Substitutions in a nanobody against a bacterial cupin

The target is a bacterial Cupin type-2 domain-containing protein, possibly just one domain of it: MIKHLGELRKDTIFGFRGGKGEMQMTHFLEVEKDEFNGKGRLFAKNVLKPGTSIGLHEHVGDSETYVILSGEGLVNDNGNQKLVKPGDVIITRNGEKHSIENTGTFDLEILALILFD

The starting nanobody, numbered sequentially rather than by an antibody scheme: EVQLLESGGGEVQPGGSLRLSCAASGFTVSSVLVSWYRQAPGKQREWVSTISKGGRTYYAESVKGRFTISRDNAKNTLYLQMSSLRAEDTAVYYCAALMRPEYYRSENSGDYELYWGQGTLVTVKP

A model of the two together, with the target as the first chain:
Amino acid sequence: MIKHLGELRKDTIFGFRGGKGEMQMTHFLEVEKDEFNGKGRLFAKNVLKPGTSIGLHEHVGDSETYVILSGEGLVNDNGNQKLVKPGDVIITRNGEKHSIENTGTFDLEILALILFD
Amino acid sequence: EVQLLESGGGEVQPGGSLRLSCAASGFTVSSVLVSWYRQAPGKQREWVSTISKGGRTYYAESVKGRFTISRDNAKNTLYLQMSSLRAEDTAVYYCAALMRPEYYRSENSGDYELYWGQGTLVTVKP
């Protein structure tokens, strides 16, 4: 099966996880269509405009990986504030918390993957 | 209002069996992805089993062949049949439903959250 870009589900989400501003989420796999084979619940590209954020939240029974595709951001990695840039990989494990804010001047693009633990 | 209420926990001998129930209200168990999780003393909560909206079942490797997830749509109830229980299965067991919060404004939102029950304790004697 091939999904073309124009066919992908897209959501505009305001205040994601209590964050600031609007985020665009483009889904590669859809949990409602059982496309994860029971192994996860999110595989998507998130686009954050400058000054927007995904709010601080905890993973319970799952893990999340961010891959930074473009732009710059400030990550709260389980209590540690760190700047991230394209190519960086952020791994938040079961029981850990994270957030990310676009502190740069260009769009911050992130691949996000949530797997059940 | 969404509520999940687990029951059926208790003490059991090694090799024994228990059936856990999760009574749901405020939603239909067949309309969402529903799961069992567990949390042993001093450990993080871990995924145990899922039944998808379409009825496909999935299991953590540690419980395959011993646990069976099912649902009764007429009773709006999720079940976990546990057999061949071991000391390492001792935990508080939680049911969870993966649902969209109604307060988001996104059309066709994929912003799902887990809604948790309060848990039921299973103790497998040493």

All structures and binding effects here are computed predictions, and none has been measured.

Is S52->T + N108->S + G110->T + Y112->H worth synthesizing for tighter binding? In the starting binder, S52 grazes target D34, N108 has no steady partner, G110 brushes target R9, D11 and H27, and Y112 lies against target V31 and hydrogen-bonds to target E32.

Result: Likely yes; predicted binding improves, and this becomes the template, the running best on which designs are built. The pose shifts, with T52 grazing target N37 and G38. T110 rests on target D11 and makes a backbone hydrogen bond to target R9, while H112 keeps the tyrosine's contacts and adds a backbone bond to target R41. No single substitution can be credited.

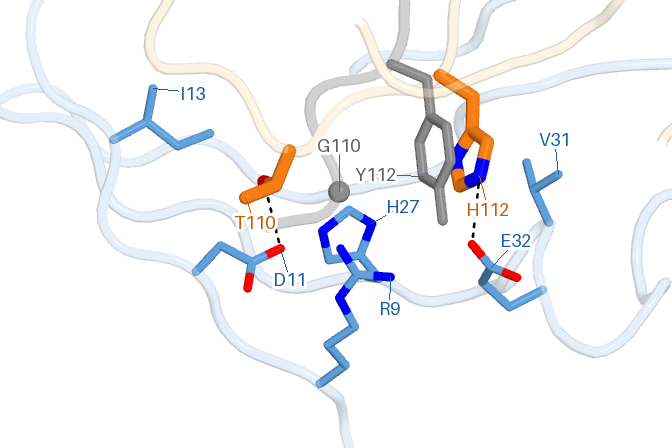
Y112->H and G110->T with target R9, D11, V31 and E32, showing old side chains in gray, new ones in orange and target residues in blue. Each close-up shows one of several predicted models, with close polar atoms joined by dashes; the discussion ignores those that don't recur across predictions.

Binder P101 has no steady contact with the target. Does binding go down after P101->I?

Result: No, it is predicted to rise, and this is the new template. I101 only skims target R17, but binder L33 now meets target F116, and binder W47 and G54 gain backbone hydrogen bonds to target D117 and D34, respectively. Removing a rigid proline may let the CDR3 loop settle better.

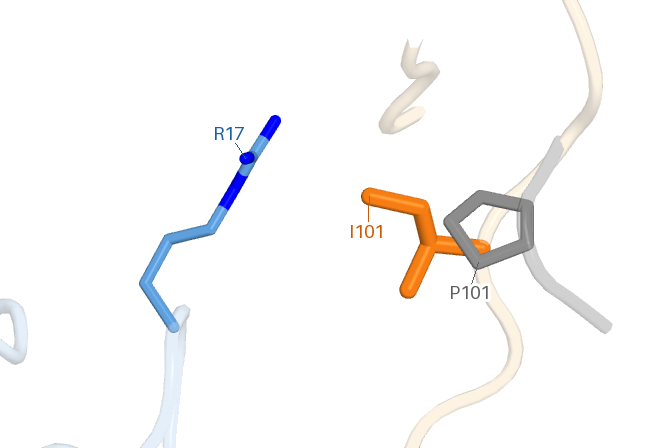
P101->I with target R17.

True or false: G54->I + L98->F + Y104->P + E113->D would boost affinity. Binder G54 bonds through its backbone to target D34, L98 nestles against target V31, R41 and F116, Y104 grazes target F14, and E113 forms a salt bridge with target R17.

Result: False; predicted affinity falls sharply, and the template stays. No reliable pose emerges, so contacts cannot explain the loss.

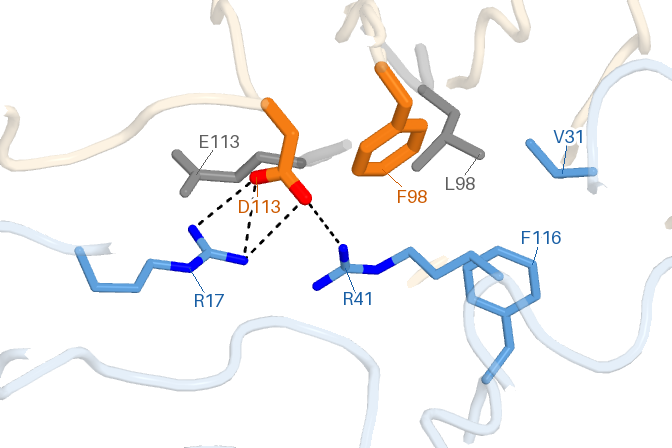
L98->F and E113->D with target R17, V31, R41 and F116.

Binder L33, in CDR1, rests against target F116. Is L33->Y worth making for tighter binding?

Result: No, it is predicted to bind far worse. Y33 hydrogen-bonds to target D34 and contacts target G38, while binder G54 loses its bond and binder K53 replaces R100 in a salt bridge to target E32. The larger ring probably disturbs its neighbors.

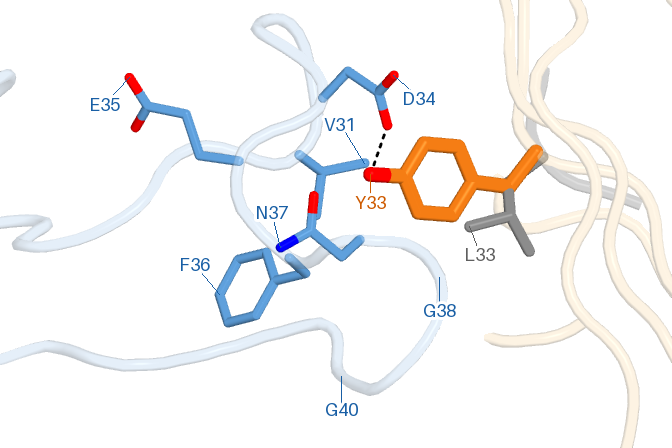
L33->Y with target V31, D34, F36 and G38.

Does binding fall after K53->R + R100->H + H112->E + E113->D? Binder K53 brushes target E32 and D34, R100 pairs with target E32, H112 lies on target V31 and E32, and E113 pairs with target R17.

Result: Yes, predicted binding falls a long way. R53 takes over the salt bridge to target E32, but E112 keeps only its backbone bonds. D113 pairs with target R17 and R41, yet sits near target D62. Lost packing and repulsion between acids may both contribute.

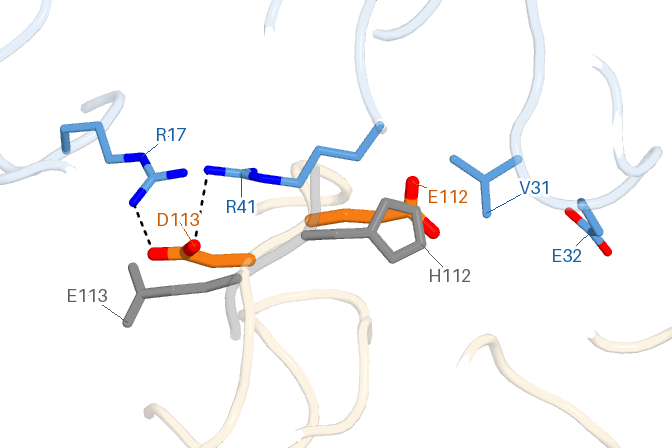
H112->E and E113->D with target R17, V31, E32 and R41.

True or false: T52->V + K53->T + Y104->H + S108->I would raise affinity. Binder T52, K53 and Y104 touch the target only lightly, while S108 hydrogen-bonds to target R9.

Result: False; predicted affinity stays about level, and the template is kept. V52 leans on target D34, and I108 merely grazes target R9 and D11. These positions may be tolerant, or gains and losses may cancel.

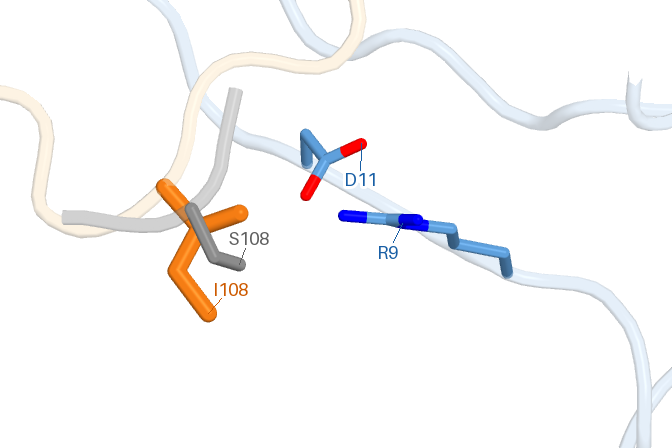
S108->I with target R9 and D11.

Is L33->Q + K53->Y + G54->K + Y103->M worth synthesizing? Binder L33 meets target F116, and K53 and G54 sit by target D34. Binder Y103, in CDR3, lies against target I13, G15 and F16 and hydrogen-bonds to the backbone of target R17.

Result: No, it is expected to bind worse. Y53 gains contact with target V31 and E32, and K54 with target K33 and D34, but Q33 makes only glancing contact and M103 has no steady partner. The CDR2 gains apparently do not cover the losses.

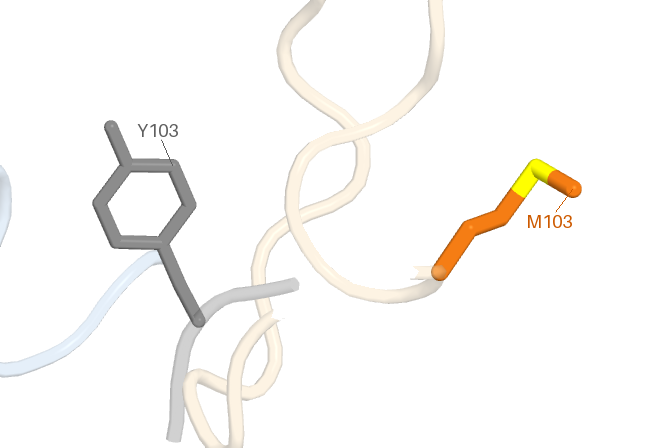
Y103->M, with the old binder overlaid on the new pose and no target residue close enough to draw.

Does binding weaken after L33->W, which replaces the binder leucine resting on target F116?

Result: Yes, it is predicted to weaken greatly, and no dependable pose is found. As with tyrosine, the ring may be too bulky for this setting.

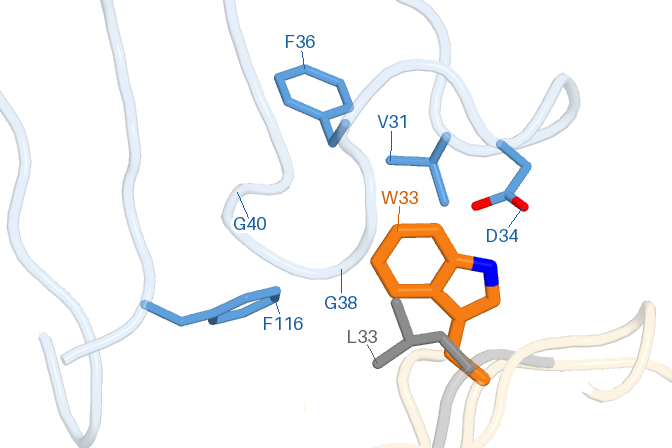
L33->W with target V31, D34, F36, G38 and F116.

True or false: L33->H + Y58->I + Y103->L + Y104->V would tighten binding. Binder L33 touches target F116, Y58 covers target N37 and G38, Y103 sits on target I13, G15 and F16, and Y104 skims target F14.

Result: False; modelled affinity goes down. H33 contacts target G38 and F116, but I58 hardly reaches the target, and L103 and V104 make no lasting contact. Losing the aromatic surfaces is a plausible cause, though none is tested separately here.

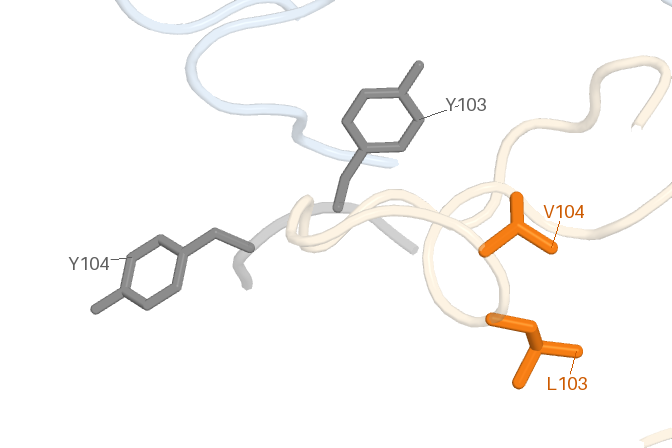
Y103->L and Y104->V, with the old binder overlaid on the new pose and no target residue close enough to draw.

Is Y103->W worth making? The binder's tyrosine combines ring contacts on target I13, G15 and F16 with a bond to the backbone of target R17.

Result: No, predicted binding is weaker. W103 holds none of these contacts steadily, suggesting that an aromatic ring alone is not enough.

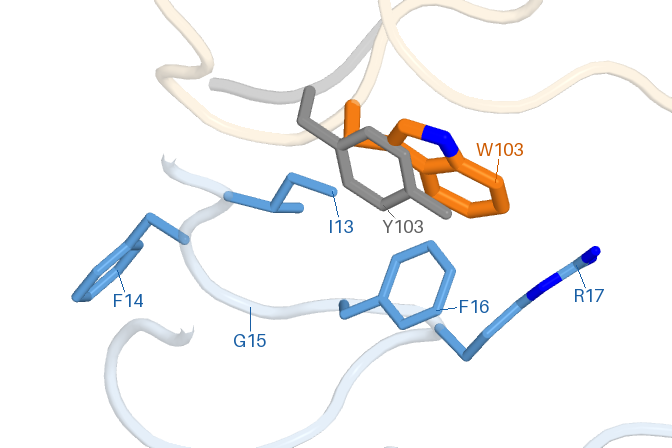
Y103->W with target I13 through R17.

Does binding drop after L33->W + R56->M + D111->L + L114->H? Binder L33 and L114 both touch target F116, R56 grazes target D34, and D111 rests on target F16 while pairing with target R17.

Result: Yes, it is predicted to drop. Here W33 finds a place against target V31, F36, G38 and F116, bonding to target D34. H114 keeps its contact, M56 has none, and L111 touches target F16 and M25 but cannot form a salt bridge. The added packing seems not to repay the lost polar bonds.

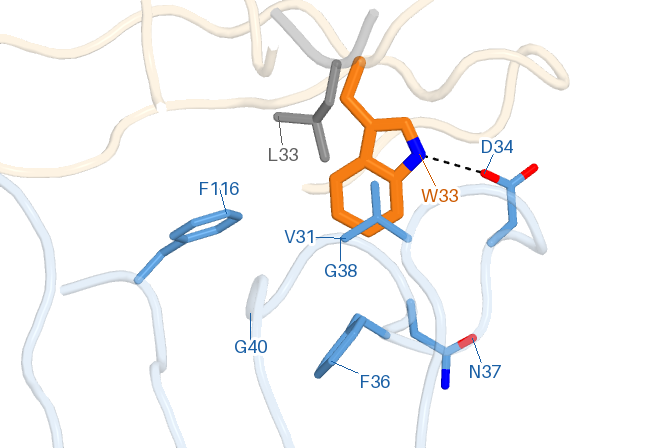
L33->W with target V31, D34, F36, G38 and F116.

True or false: D111->E would boost affinity. It lengthens the binder acid that contacts target F16 and R17.

Result: False; computed affinity declines. E111 keeps both partners and adds a salt bridge to target R41, but binder W47 and G54 lose their backbone bonds to target D117 and D34. The extra length may nudge the rest of the interface out of place.

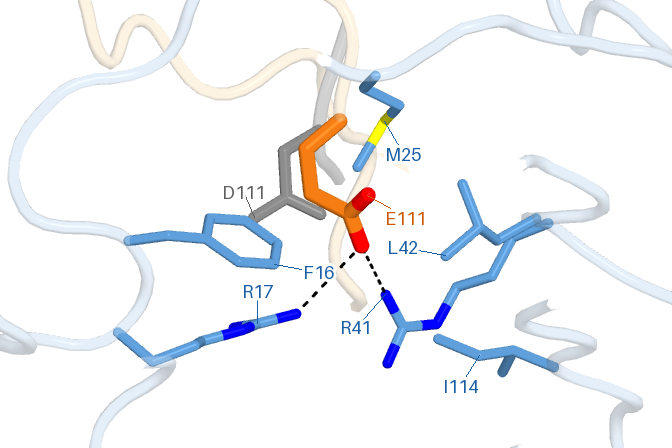
D111->E with target F16, R17, M25 and R41.

Binder T52, in CDR2, lightly touches target D34 and G38. Does T52->N merit synthesis for tighter binding?

Result: No, it is expected to bind worse. N52 hydrogen-bonds to target D34, while binder G54 loses its bond to the same residue. The exchange appears to be a poor one.

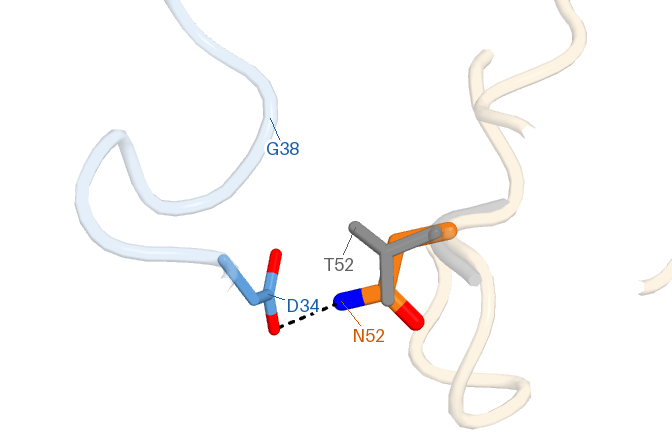
T52->N with target D34 and G38.

Does binding go down after Y103->T + S108->Y + D111->H + E113->W? Binder Y103, D111 and E113 all engage target R17, and S108 bonds to target R9.

Result: Yes, predicted binding falls steeply, with no trustworthy pose to inspect. Removing so many partners of target R17 at once is a likely cause.

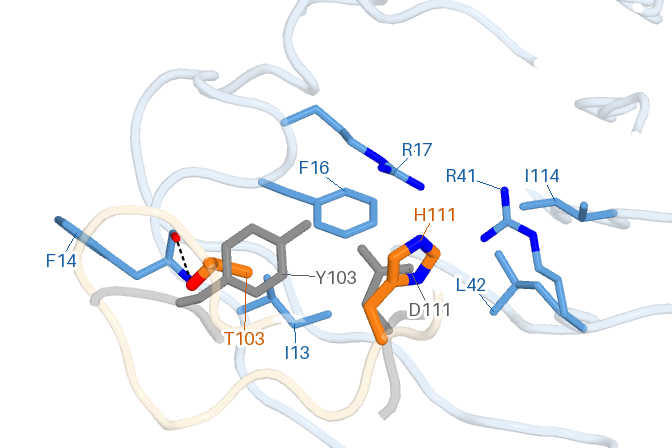
Y103->T and D111->H with target I13, F16, R17 and R41.

True or false: Y103->F would improve affinity. It removes only the hydroxyl from the binder tyrosine that lies on target I13, G15 and F16 and bonds to the backbone of target R17.

Result: False; predicted affinity is far lower, and no convincing pose remains. The hydroxyl's hydrogen bond probably holds the ring in place.

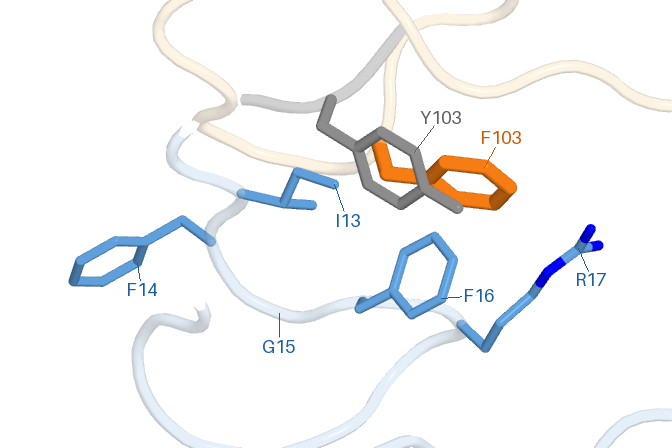
Y103->F with target I13 through R17.

Is H112->G worth synthesizing? Binder H112 lies against target V31 and E32, hydrogen-bonds to the latter, and bonds through its backbone to target R17 and R41.

Result: No, it is predicted to bind far worse, and its pose is uncertain. Glycine removes the side chain and may also leave the backbone too mobile to keep its bonds.

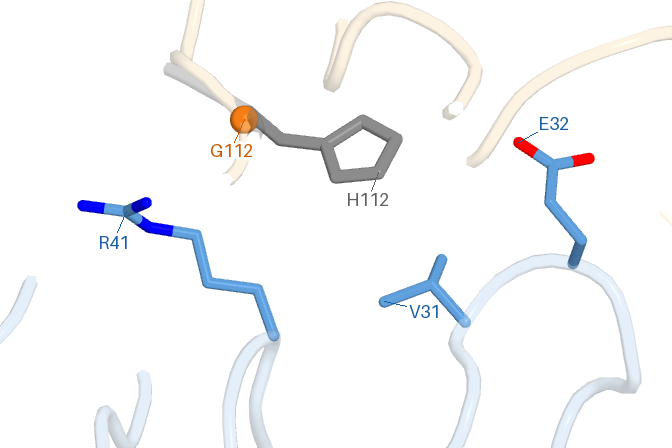
H112->G with target V31, E32 and R41.

Does binding fall with Y103->M alone? Binder Y103 contacts target I13, G15, F16 and the backbone of R17.

Result: Yes, the predicted fall is large. M103 finds no steady partner, and binder S108 and T110 lose contacts with target R9. A flexible chain with neither ring nor hydroxyl apparently cannot anchor the loop.

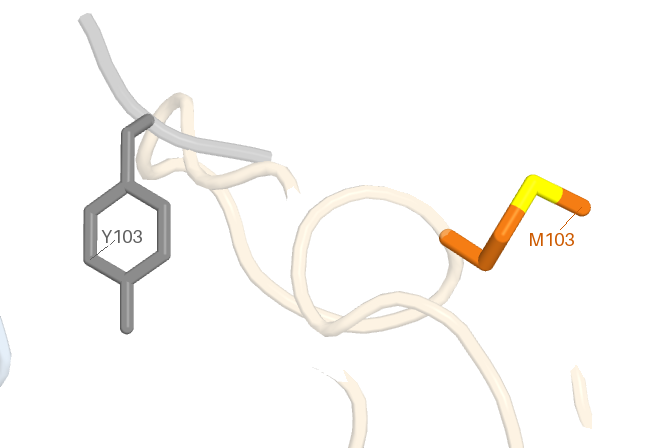
Y103->M, with the old binder laid over the new pose and no target residue near enough to draw.

True or false: T110->G, restoring the starting residue, would boost affinity. Binder T110 now rests on target R9, hydrogen-bonds to target D11 and H27, and also bonds to that aspartate through its backbone.

Result: True, predicted affinity goes up, and this becomes the template. G110 keeps the backbone bond, binder S109 gains one to target R9, and binder D111 adds a salt bridge to target R41. Glycine's flexibility may seat its neighbors better, outweighing the lost side-chain bonds.

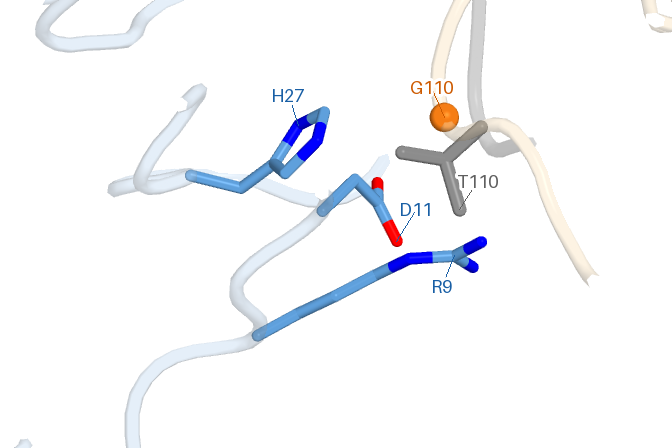
T110->G with target R9, D11 and H27.

That design is the best overall. It carries S52->T + P101->I + N108->S + Y112->H, has a confidently modelled interface, and is predicted to bind far better than the start: EVQLLESGGGEVQPGGSLRLSCAASGFTVSSVLVSWYRQAPGKQREWVSTITKGGRTYYAESVKGRFTISRDNAKNTLYLQMSSLRAEDTAVYYCAALMRIEYYRSESSGDHELYWGQGTLVTVKP

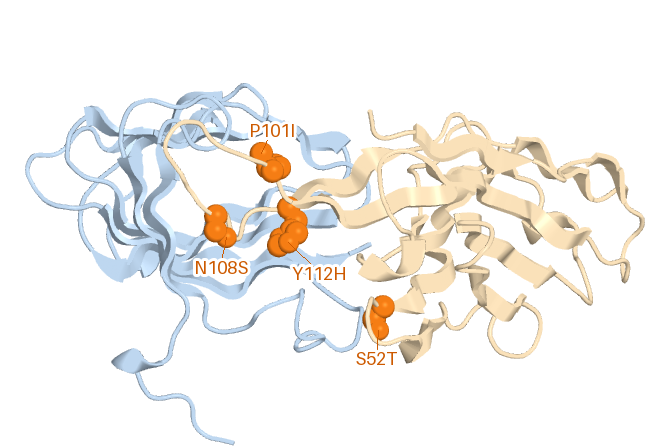
The whole final complex, with the target pale blue, the binder pale orange and side chains that differ from the start as orange spheres.

What does this target want from a binder? The predictions favor an interface carried largely by CDR3. Binder position 103 calls for tyrosine, with its ring on target I13, G15 and F16 and its hydroxyl at the backbone of target R17. Histidine suits binder position 112, against target V31 and E32. Binder acids D111 and E113 complement target R17, with the short aspartate also reaching target R41. Around target F116, the favored design keeps binder leucines 33, 98 and 114. Isoleucine over proline at binder position 101 and glycine over threonine at 110 are also preferred, probably for loop shape.

In the binder, the predictions argue against replacing Y103, even with phenylalanine, stripping the side chain from 112, or putting large rings at 33. They also disfavor E111 and N52, which each gain a local polar contact while backbone hydrogen bonds are lost elsewhere.